# Substitutions in an antibody Fv modelled against AlgF

Target, alginate biosynthesis protein AlgF from a Gammaproteobacteria bacterium: MWKTVIEQLLKLSLLVSVCIGVQINAASAGSNDTRISLRHPALSALGFAQLNVTLNPALAPGETLEVYSNGQLAAGVKTAGFGIKRAAFHIWLVDDGAVEVRILDASGNTVATKASKIPSDAPRGKSLPPLKQTADRPSVSLLRARKNKVMFRLQHGLAPGRTGYVDLKGDSGSLTLKAKPYLYKKANITFYLDRDPGNLKLASTRSE

Starting Fv: VH: EVQLVESGGVLVKPGGSLKLSCAASGFTFSEYFMSWVRQTPEKRLEWVATISRKGTLLYYTDDVKGRFTVSRDNARNNLFLQMSHLRSEDTGIYYCSRFDERSGIDFWGRGTTLTVSS VL: DIQMTQSPTSLSVSVGETVTITCRISENVFIGVAWYQQKEGKSPQLLVYADDYLADGVPSRFSGSGSGTQYSLKINSLQSEDFGNYYCQHVYNFPFTFGGGTKVEIK

Backbone model:
């Protein structure tokens, strides 16, 4: 089952040939181009993308992984008790903006960044699609939380300026996802961890 | 006030060629992907082709690759479908359509009828 | 290619009834399902996009839902002007495919 999902995502990437070579300039203090690997994103004809992030070394507890689209935060994730080796997000593509991934340390300083530039004529919108206000907080279905993997389906109707939070807690640590309107409204979100999370369960959802 | 007006559909013999045209108005044509969709006599809808805003990306259903060419003239707000090696299976109503990356096909023209018959 | 299986093929219903049309997609992909209405002698019109967003001007009695491989269009309190053909379409990635259609007739 899991391998089949990965194979489908990889096939979608190959069907949409988006190859963006990204160089982080020397003015980006301490950037590490090899820490963050972005595979070719799977592009939807509806102007959103499946972004696949590989981290080596993994995201450490206390660090934050952030994903941006067109300069706007789409999602952030932080853990305690374990790290993240790979992550997958669905994000809206808007205007000519780039997709960018950042790693922040505990003080909020950017310690690594990588950008993936989508071709200017590729499918994308001029703005976020109009969204119905469906709920103040994200709705979450936890699909798997063991064997070094967390999968869940997140549904949200966040208006501009709103932030959603998903908190997972377990015996060996915790995970917090921050969701913003640039995160696709019905997102399958996957994290590959550097160890078994130990009965990680949905603890809360909230919004502000 | 969005209008899409197709023209050029006629009776053509198998193996023939034909160019369909679509005149667009009421919106900024160059800011949209444009598509051709056909409806068979059995009322099935079949996507034919899509062209990107600047015309640098062209997408076709497998049946028409090598036979059909979609193109656009952004200065004159026209979409075209050049067809060759026509088959009886190409018979149908051809709709010019506006494709929005957020909503899919959000406007359809009135259609132009192509009949491919001996 | 992604196959779209639409059911039922036809419905005969009375004004005021609730109608549900189902569309099953052959692959579990991240979605882009649109729904269209085509009245006799007219061009198709967009009803629902991206699963559950109503197109501008579409009455609130229409709604879309679904996830994974199964999606639905629901018409609450069907009106006489709602009869016609309905089509689902995936718009996630090229090539696009349509469902086979559902004819909704007034009983």
């Amino acid at each position: 089952m899991w391998k089949t999902v990965i194979e489908q995502l990889l096939k979608l990437s190959l069907l949409v040939s988006v190859c963006i070579g990204v160089q982080i300039n020397a003015a980006s203090a301490g950037s590490n181009d090899t820490r963050i690997s972005l595979r070719h994103p799977a592009l939807s004809a509806l102007g959103f993308a499946q972004l696949n992030v590989t981290l080596n070394p993994a995201l450490a507890p206390g660090e934050t992984l952030e994903v941006y689209s067109n300069g706007q935060l789409a999602a952030g994730v932080k853990t305690a008790g374990f790290g993240i080796k790979r992550a997958a997000f669905h994000i809206w593509l808007v205007d000519d903006g780039a997709v960018e991934v950042r790693i922040l340390d505990a003080s909020g300083n950017t310690v690594a960044t990588k950008a993936s530039k989508i071709p200017s004529d590729a499918p994308r919108g001029k703005s976020l699609p109009p969204l119905k206000q469906t709920a103040d907080r994200p709705s979450v279905s936890l699909l798997r939380a063991r064997k070094n993997k967390v999968m869940f389906r997140l549904q949200h109707g966040l208006a501009p300026g709103r932030t959603g939070y998903v908190d997972l807690k377990g015996d060996s640590g915790s995970l917090t996802l921050k969701a913003k309107p640039y995160l696709y409204k019905k997102a399958n979100i996957t994290f590959y961890l550097d160890r078994d999370p130990g009965n990680l369960k949905l603890a809360s959802t909230r919004s502000e | 006030e969005v209008q899409l007006v197709e023209s050029g559909g006629v009776l053509v013999k198998p193996g023939g060629s034909l160019k369909l045209s679509c005149a667009a108005s009421g919106f900024t044509f160059s800011e949209y992907f444009m598509s051709w969709v056909r409806q068979t006599p059995e009322k099935r809808l079949e996507w034919v082709a899509t062209i990107s805003r600047k015309g640098t990306l062209l997408y076709y259903t497998d049946d028409v690759k090598g036979r059909f060419t979609v193109s656009r003239d952004n200065a004159r707000n026209n979409l075209f479908l050049q067809m060759s090696h026509l088959r009886s299976e190409d018979t149908g109503i051809y709709y010019c359509s506006r494709f929005d990356e957020r909503s899919g096909i959000d406007f359809w023209g009135r259609g132009t009828t192509l009949t491919v018959s001996s | 290619d992604i196959q779209m299986t639409q059911s039922p093929t036809s419905l005969s219903v009375s004004v005021g009834e609730t109608v549900t049309i189902t569309c099953r997609i052959s692959e579990n992909v991240f979605i882009g399902v649109a729904w269209y209405q085509q009245k006799e002698g007219k061009s198709p019109q967009l009803l629902v996009y991206a699963d559950d967003y109503l197109a501008d001007g579409v009455p609130s009695r229409f709604s879309g839902s679904g996830s994974g491989t199964q999606y639905s269009l629901k018409i609450n309190s069907l009106q006489s002007e709602d009869f016609g053909n309905y089509y689902c379409q995936h718009v996630y990635n090229f090539p696009f495919t349509f469902g086979g259609g559902t004819k909704v007739e007034i009983k």

Numbering is sequential along each chain. Antibody residues carry VH or VL, and unprefixed residues belong to AlgF. Every structure and outcome here came from computation, not measurement.

In the starting model, CDR-H2 gripped the loop around Asp121, while CDR-H3 and CDR-L3 met the stretch from Ser44 to Phe48. CDR-L1 and CDR-L2 faced His90 and the segment containing Tyr184, Lys185 and Lys186. Each mutant was built on, and compared with, the running best, initially this design.

## VH R102W and VL D51Q/Y92S

Predicted affinity fell sharply with VH R102W and VL D51Q/Y92S, and no reliable pose emerged. VH Arg102 had hydrogen-bonded to the backbone of Leu46, Gly47, Leu93 and Ser127, a network tryptophan could hardly reproduce. Serine removed the VL Tyr92 ring from Phe48, while VL Asp51 had only grazed Tyr184 and Lys186. The three effects could not be separated.

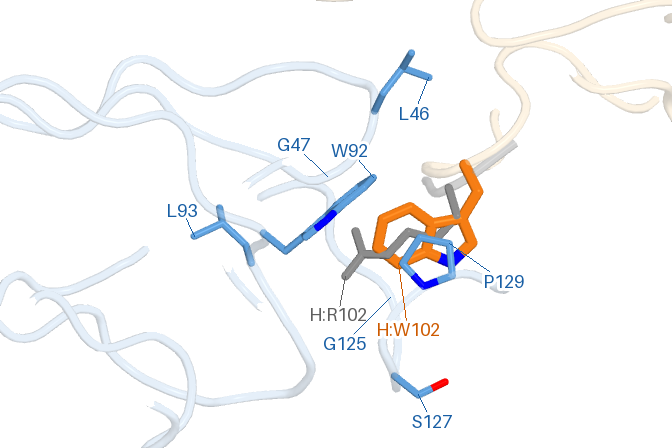
VH R102W near Leu46, Gly47, Trp92 and Ser127, with the old side chain gray, the new one orange and target residues blue. These views use one predicted model apiece and draw its polar contacts as dashes; only those that persist from model to model count as bonds in the text.

## VH K54R and VL Y53D

The VH K54R and VL Y53D mutant ranked better and became the running best. VH Arg54 kept the lysine's contacts with Asp121 and added a hydrogen bond to Ser120. VL residue 53 traded packing on Pro130, Leu131 and Lys185 for a salt bridge to Lys185. Either new polar contact may have helped.

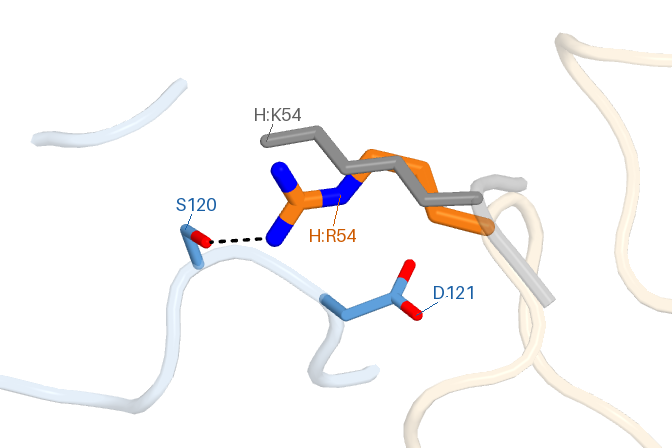
VH K54R beside Ser120 and Asp121.

## VH Y59D and VL Y49T/D53E

Combining VH Y59D with VL Y49T/D53E gave a large predicted loss and no trustworthy pose. Framework residue VL Tyr49 had packed against and hydrogen-bonded to Lys132, probably beyond threonine's reach. Glutamate lengthened the side chain that paired with Lys185, and VH Tyr59 had only brushed Pro123.

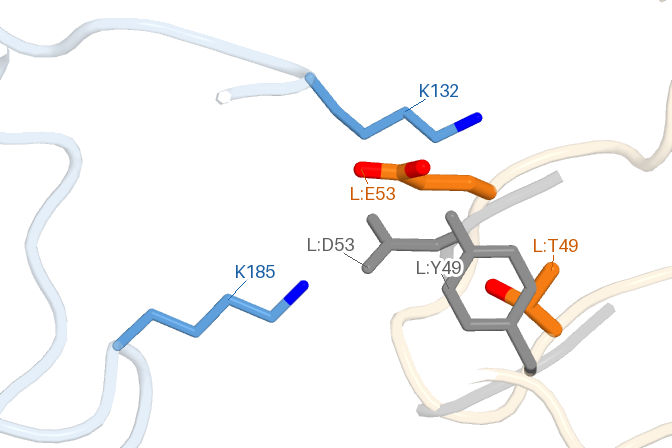
VL D53E and Y49T with Lys132 and Lys185, laid onto the earlier pose.

## VH F33G/S103A and VL D53E

With VH F33G/S103A and VL D53E, predicted binding was much weaker, and the placement of the Fv was uncertain. Glycine deleted the ring that had rested on Ala122 and Pro123, whereas VH Ser103 had scarcely met Leu46. VL D53E had now appeared in two large losses, but never alone.

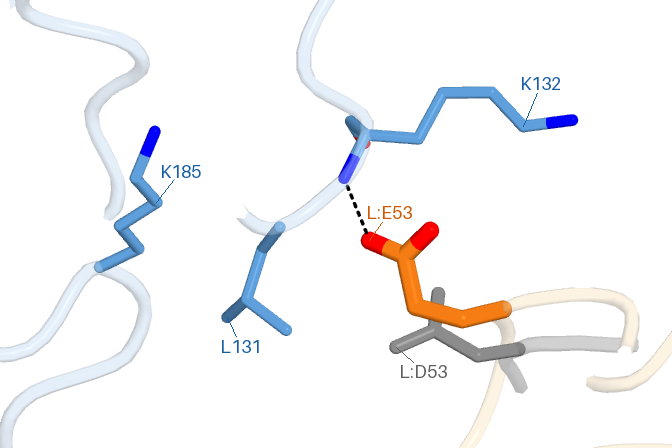
VL D53E near Leu131, Lys132 and Lys185.

## VL D52Q/D53L/D56Y

VL D52Q/D53L/D56Y ranked far worse and yielded no dependable pose. These CDR-L2 aspartates had formed salt bridges with Lys186, Lys185 and Lys132, respectively. Neutralizing all three probably removed the loop's charge complementarity to this basic patch.

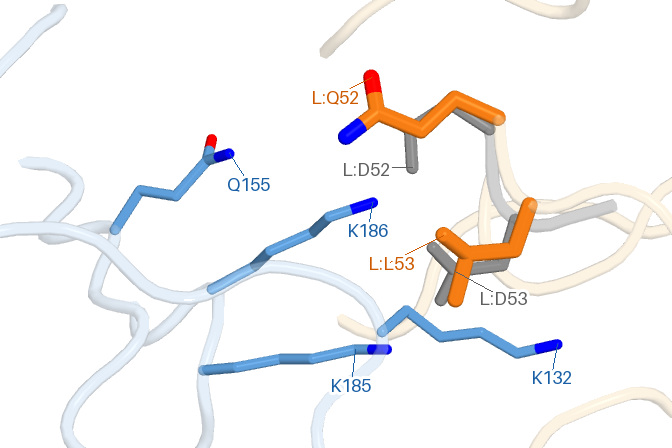
VL D53L and D52Q near Lys132, Lys185 and Lys186, laid onto the earlier pose.

## VH R102E and VL F96L

Predicted affinity rose with VH R102E and VL F96L, and both were carried forward. VH residue 102 gave up hydrogen bonds to the Gly47 and Ser127 backbone and packing on Pro129, but stayed against Trp92 and gained a salt bridge to Lys185. An acid plausibly suited the nearby lysines better than arginine did. The smaller VL Leu96 made only light contact with Ala45. Elsewhere, VL Asp53 also reached Lys186, and VL Tyr92 bonded to the Gln50 backbone.

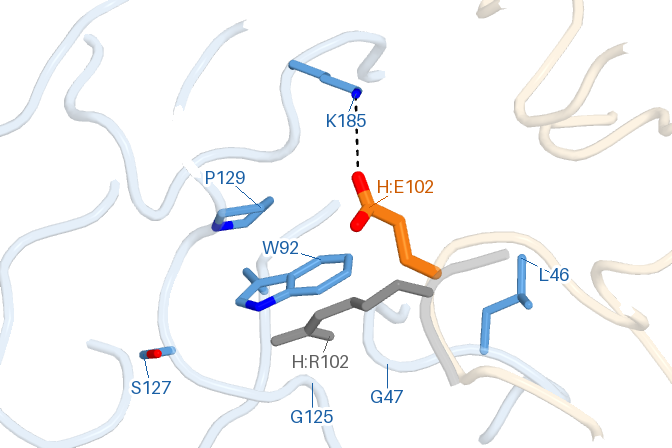
VH R102E among Gly47, Trp92, Ser127, Pro129 and Lys185.

## VL G32S

VL G32S alone produced a predicted gain and joined the running best. The glycine had made no steady target contact, and the serine merely grazed Leu46, so contacts did not explain the result. Serine may have restricted the flexibility of CDR-L1.

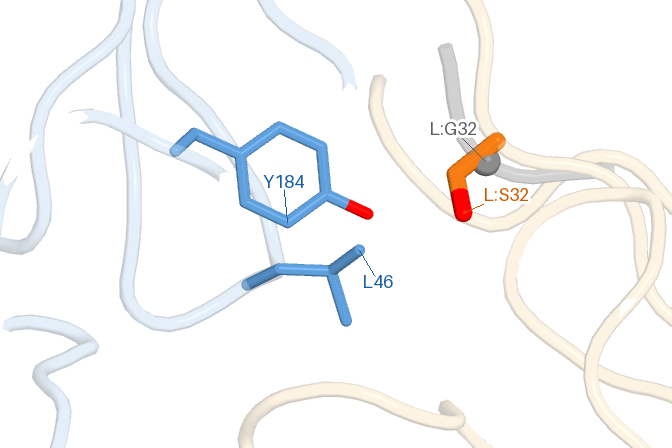
VL G32S near Leu46 and Tyr184.

## VL D51E

VL D51E was predicted to destabilize the complex. Both acids formed a salt bridge with Arg153, but in the mutant VL Tyr92 lost its packing on Ser44 and Phe48 and its bond to Gln50. The extra methylene may have displaced the light chain, at a cost that new heavy-chain salt bridges to Asp95, Asp121 and Lys126 did not offset.

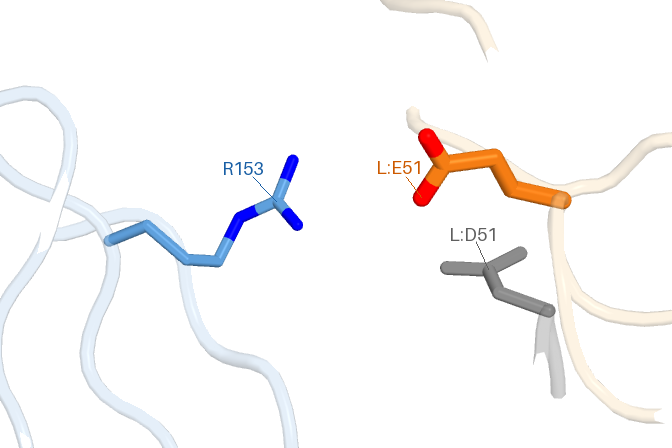
VL D51E beside Arg153.

## VL Y92F

On its own, VL Y92F ranked far worse. Removing the hydroxyl from this CDR-L3 residue eliminated the hydrogen bond to the Gln50 backbone. The pose also shifted, and the ring left Ser44, Phe48 and Ala49, leaving only the main-chain bond to Ala45. In this background, the hydroxyl may have helped seat the ring.

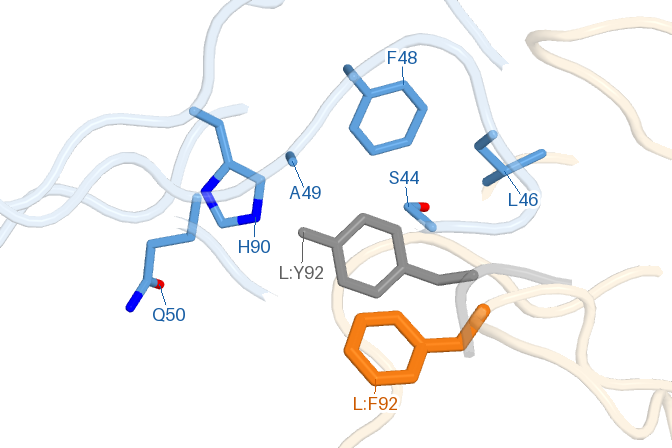
VL Y92F near Ser44, Phe48, Ala49 and Gln50.

## VL D51E/Y92F

Predicted binding was weaker for VL D51E/Y92F. VL Phe92 again kept only its backbone bond to Ala45, and the salt bridge from VL residue 51 to Arg153 faded to a marginal contact. New contacts, including VH Arg53 with Asp95 and VL Ile31 with Lys186, apparently did not compensate.

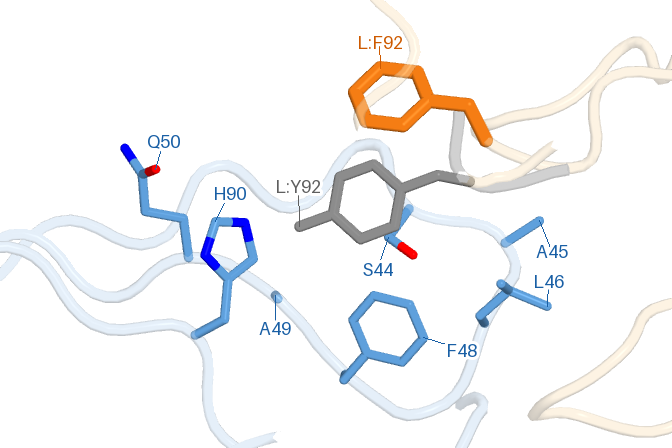
VL Y92F in the double mutant, with Ser44, Ala45, Phe48 and Gln50.

## VH F99M and VL D51E/Y92F

VH F99M together with VL D51E/Y92F gave a predicted loss. VH Phe99 had packed on Ala45 and Leu46, whereas methionine only skimmed Ala45. VL Glu51 held Arg153, but the pose moved, VL Phe92 lacked ring contacts, and VL Phe30 left Phe48 and Tyr184. The thinner aromatic packing was a likely cause.

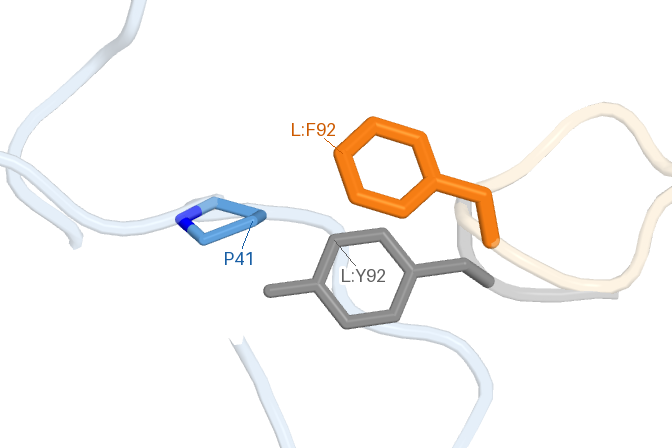
VL Y92F with Pro41, the earlier binder laid onto the new pose.

## VL I31V/D51E

Predicted affinity fell with VL I31V/D51E. VL Ile31 had no steady contact in the running best, and valine lay only loosely against Arg153, Tyr184 and Lys186. The Arg153 salt bridge persisted, but VL Tyr92 lost the same contacts as with VL D51E alone, which pointed toward the glutamate.

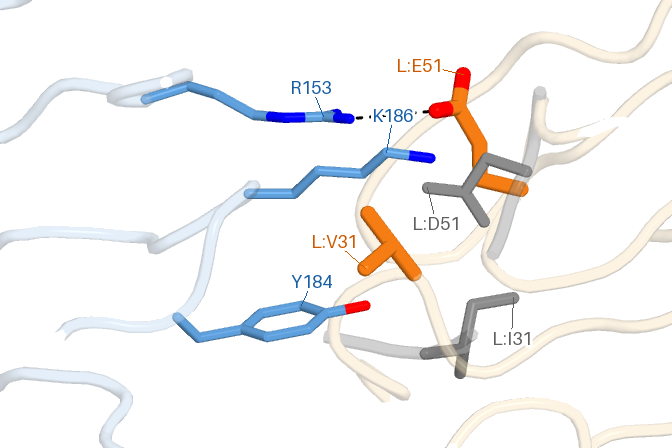
VL D51E and I31V near Arg153, Tyr184 and Lys186.

## VL Y92T

VL Y92T was predicted to destabilize the complex strongly. The backbone bond to Ala45 survived, but the packing on Ser44, Phe48 and Ala49 and the bond to Gln50 disappeared. Threonine was probably too short to fill the ring's space or deliver its hydroxyl to Gln50.

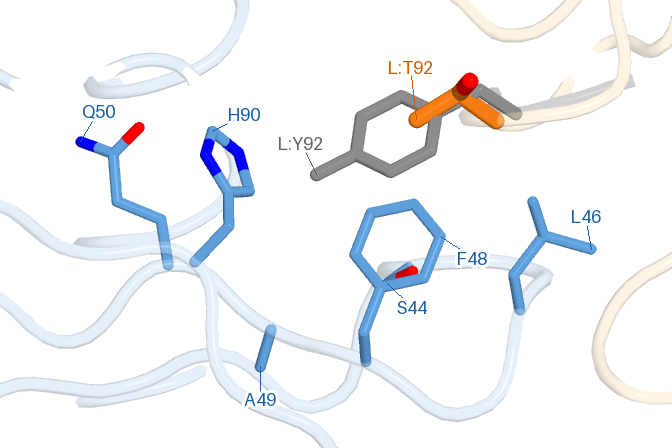
VL Y92T near Ser44, Phe48, Ala49 and Gln50.

## VL F30S/L96W

A large predicted loss followed VL F30S/L96W, which could not be placed reliably. VL Phe30 had packed on Phe48, His90, Tyr184 and Asn188, a broad surface that serine could not cover. Tryptophan may also have crowded Ala45, which VL Leu96 had just grazed.

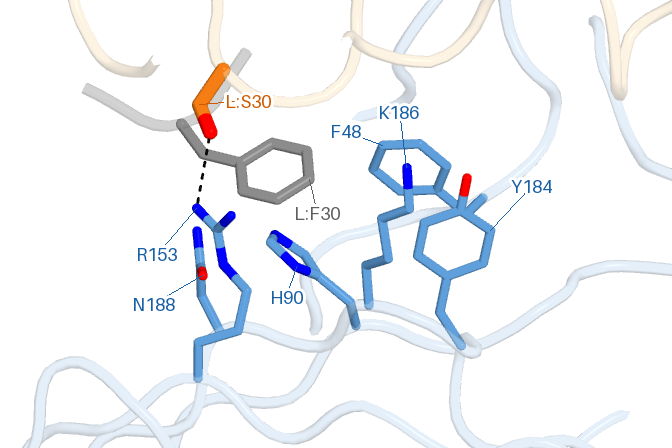
VL F30S near Phe48, His90, Tyr184 and Asn188.

## VH F99M and VL I31V/Y92F

The mutant carrying VH F99M and VL I31V/Y92F ranked better and became the running best. VL Phe92 lacked the Gln50 bond, but this time packed on Ser44, Leu46, Phe48 and Ala49. VH Met99 only skimmed Ala45, and VL Val31 made no steady contact. Elsewhere, VH Glu31 paired with Lys126, VH Arg53 bonded to the Ser120 backbone, and VH Glu102 packed on Pro129.

Each substitution had previously appeared in a predicted loss. The trimmed side chains at VH 99 and VL 31 may have let the ring settle when VL Asp51 was retained, although neither was tested alone.

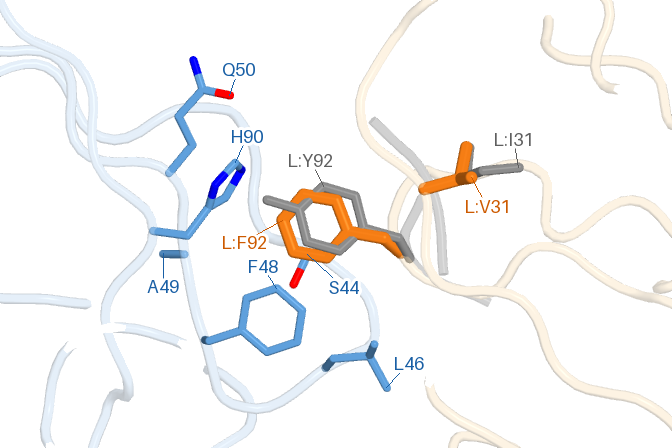
VL Y92F and I31V with Ser44, Leu46, Phe48 and Ala49.

## VH F33I/R54K

Predicted binding was essentially unchanged by VH F33I/R54K, and the pair was not kept. VH Ile33 retained packing on Pro123 but lost Asp121 and Ala122. VH Lys54 kept its Asp121 contacts but lost the bond to Ser120. The lost contacts therefore seemed dispensable in this background.

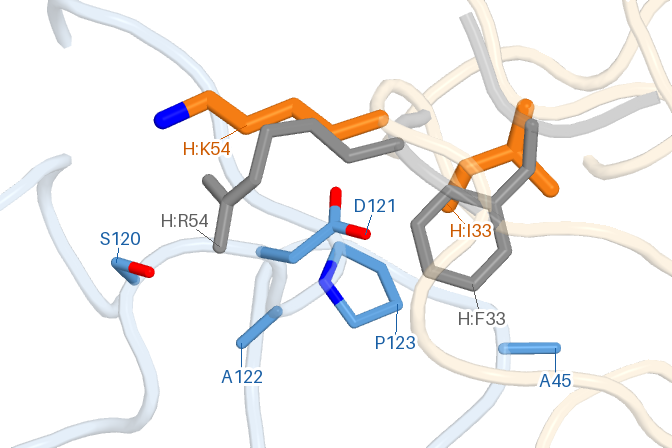
VH R54K and F33I near Ser120, Asp121, Ala122 and Pro123.

## The resulting design

The best design carried VH K54R/F99M/R102E and VL I31V/G32S/Y53D/Y92F/F96L. It ranked far better than the start, with a confidently predicted interface.

Final sequence: VH: EVQLVESGGVLVKPGGSLKLSCAASGFTFSEYFMSWVRQTPEKRLEWVATISRRGTLLYYTDDVKGRFTVSRDNARNNLFLQMSHLRSEDTGIYYCSRMDEESGIDFWGRGTTLTVSS VL: DIQMTQSPTSLSVSVGETVTITCRISENVFVSVAWYQQKEGKSPQLLVYADDDLADGVPSRFSGSGSGTQYSLKINSLQSEDFGNYYCQHVFNFPLTFGGGTKVEIK

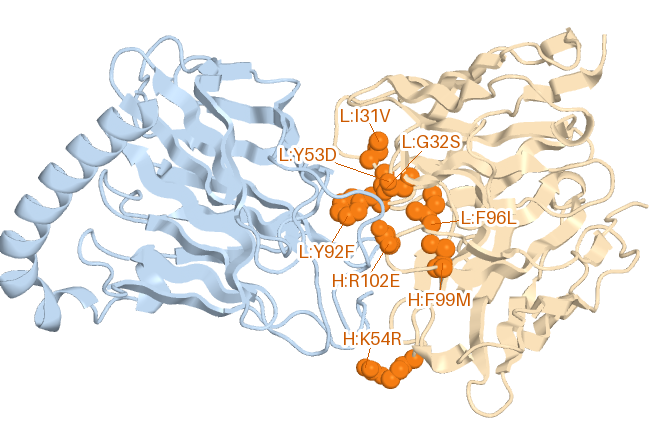
The whole final complex, with AlgF pale blue, the Fv pale orange and side chains differing from the start as orange spheres.

## What the predictions favored against AlgF

The predictions favored acidic side chains facing the basic patch: VL Asp51 at Arg153, VL Asp52 at Lys186, VL Asp53 and VH Glu102 at Lys185, and VL Asp56 at Lys132. They also favored aromatic rings at VL 30, against Phe48, His90 and Tyr184, and at VL 92, against Ser44 to Ala49. Phenylalanine served at VL 92 only alongside VH Met99, VL Val31 and VL Asp51.

On the heavy-chain side, VH Ser52, Arg53 and Thr56 supplied polar contacts to Asp121. VH 54 accommodated either arginine or lysine, and VH 33 either phenylalanine or isoleucine against Pro123.

The clearest things to avoid were glutamate at VL 51, which featured only in predicted losses, and a small side chain at VL 92. Neutralizing the CDR-L2 acids also ranked far worse. So did mutants with glutamate at VL 53, tryptophan at VH 102 or VL 96, or truncations at VH 33, VL 30 or VL 49, although these were seen only in combination.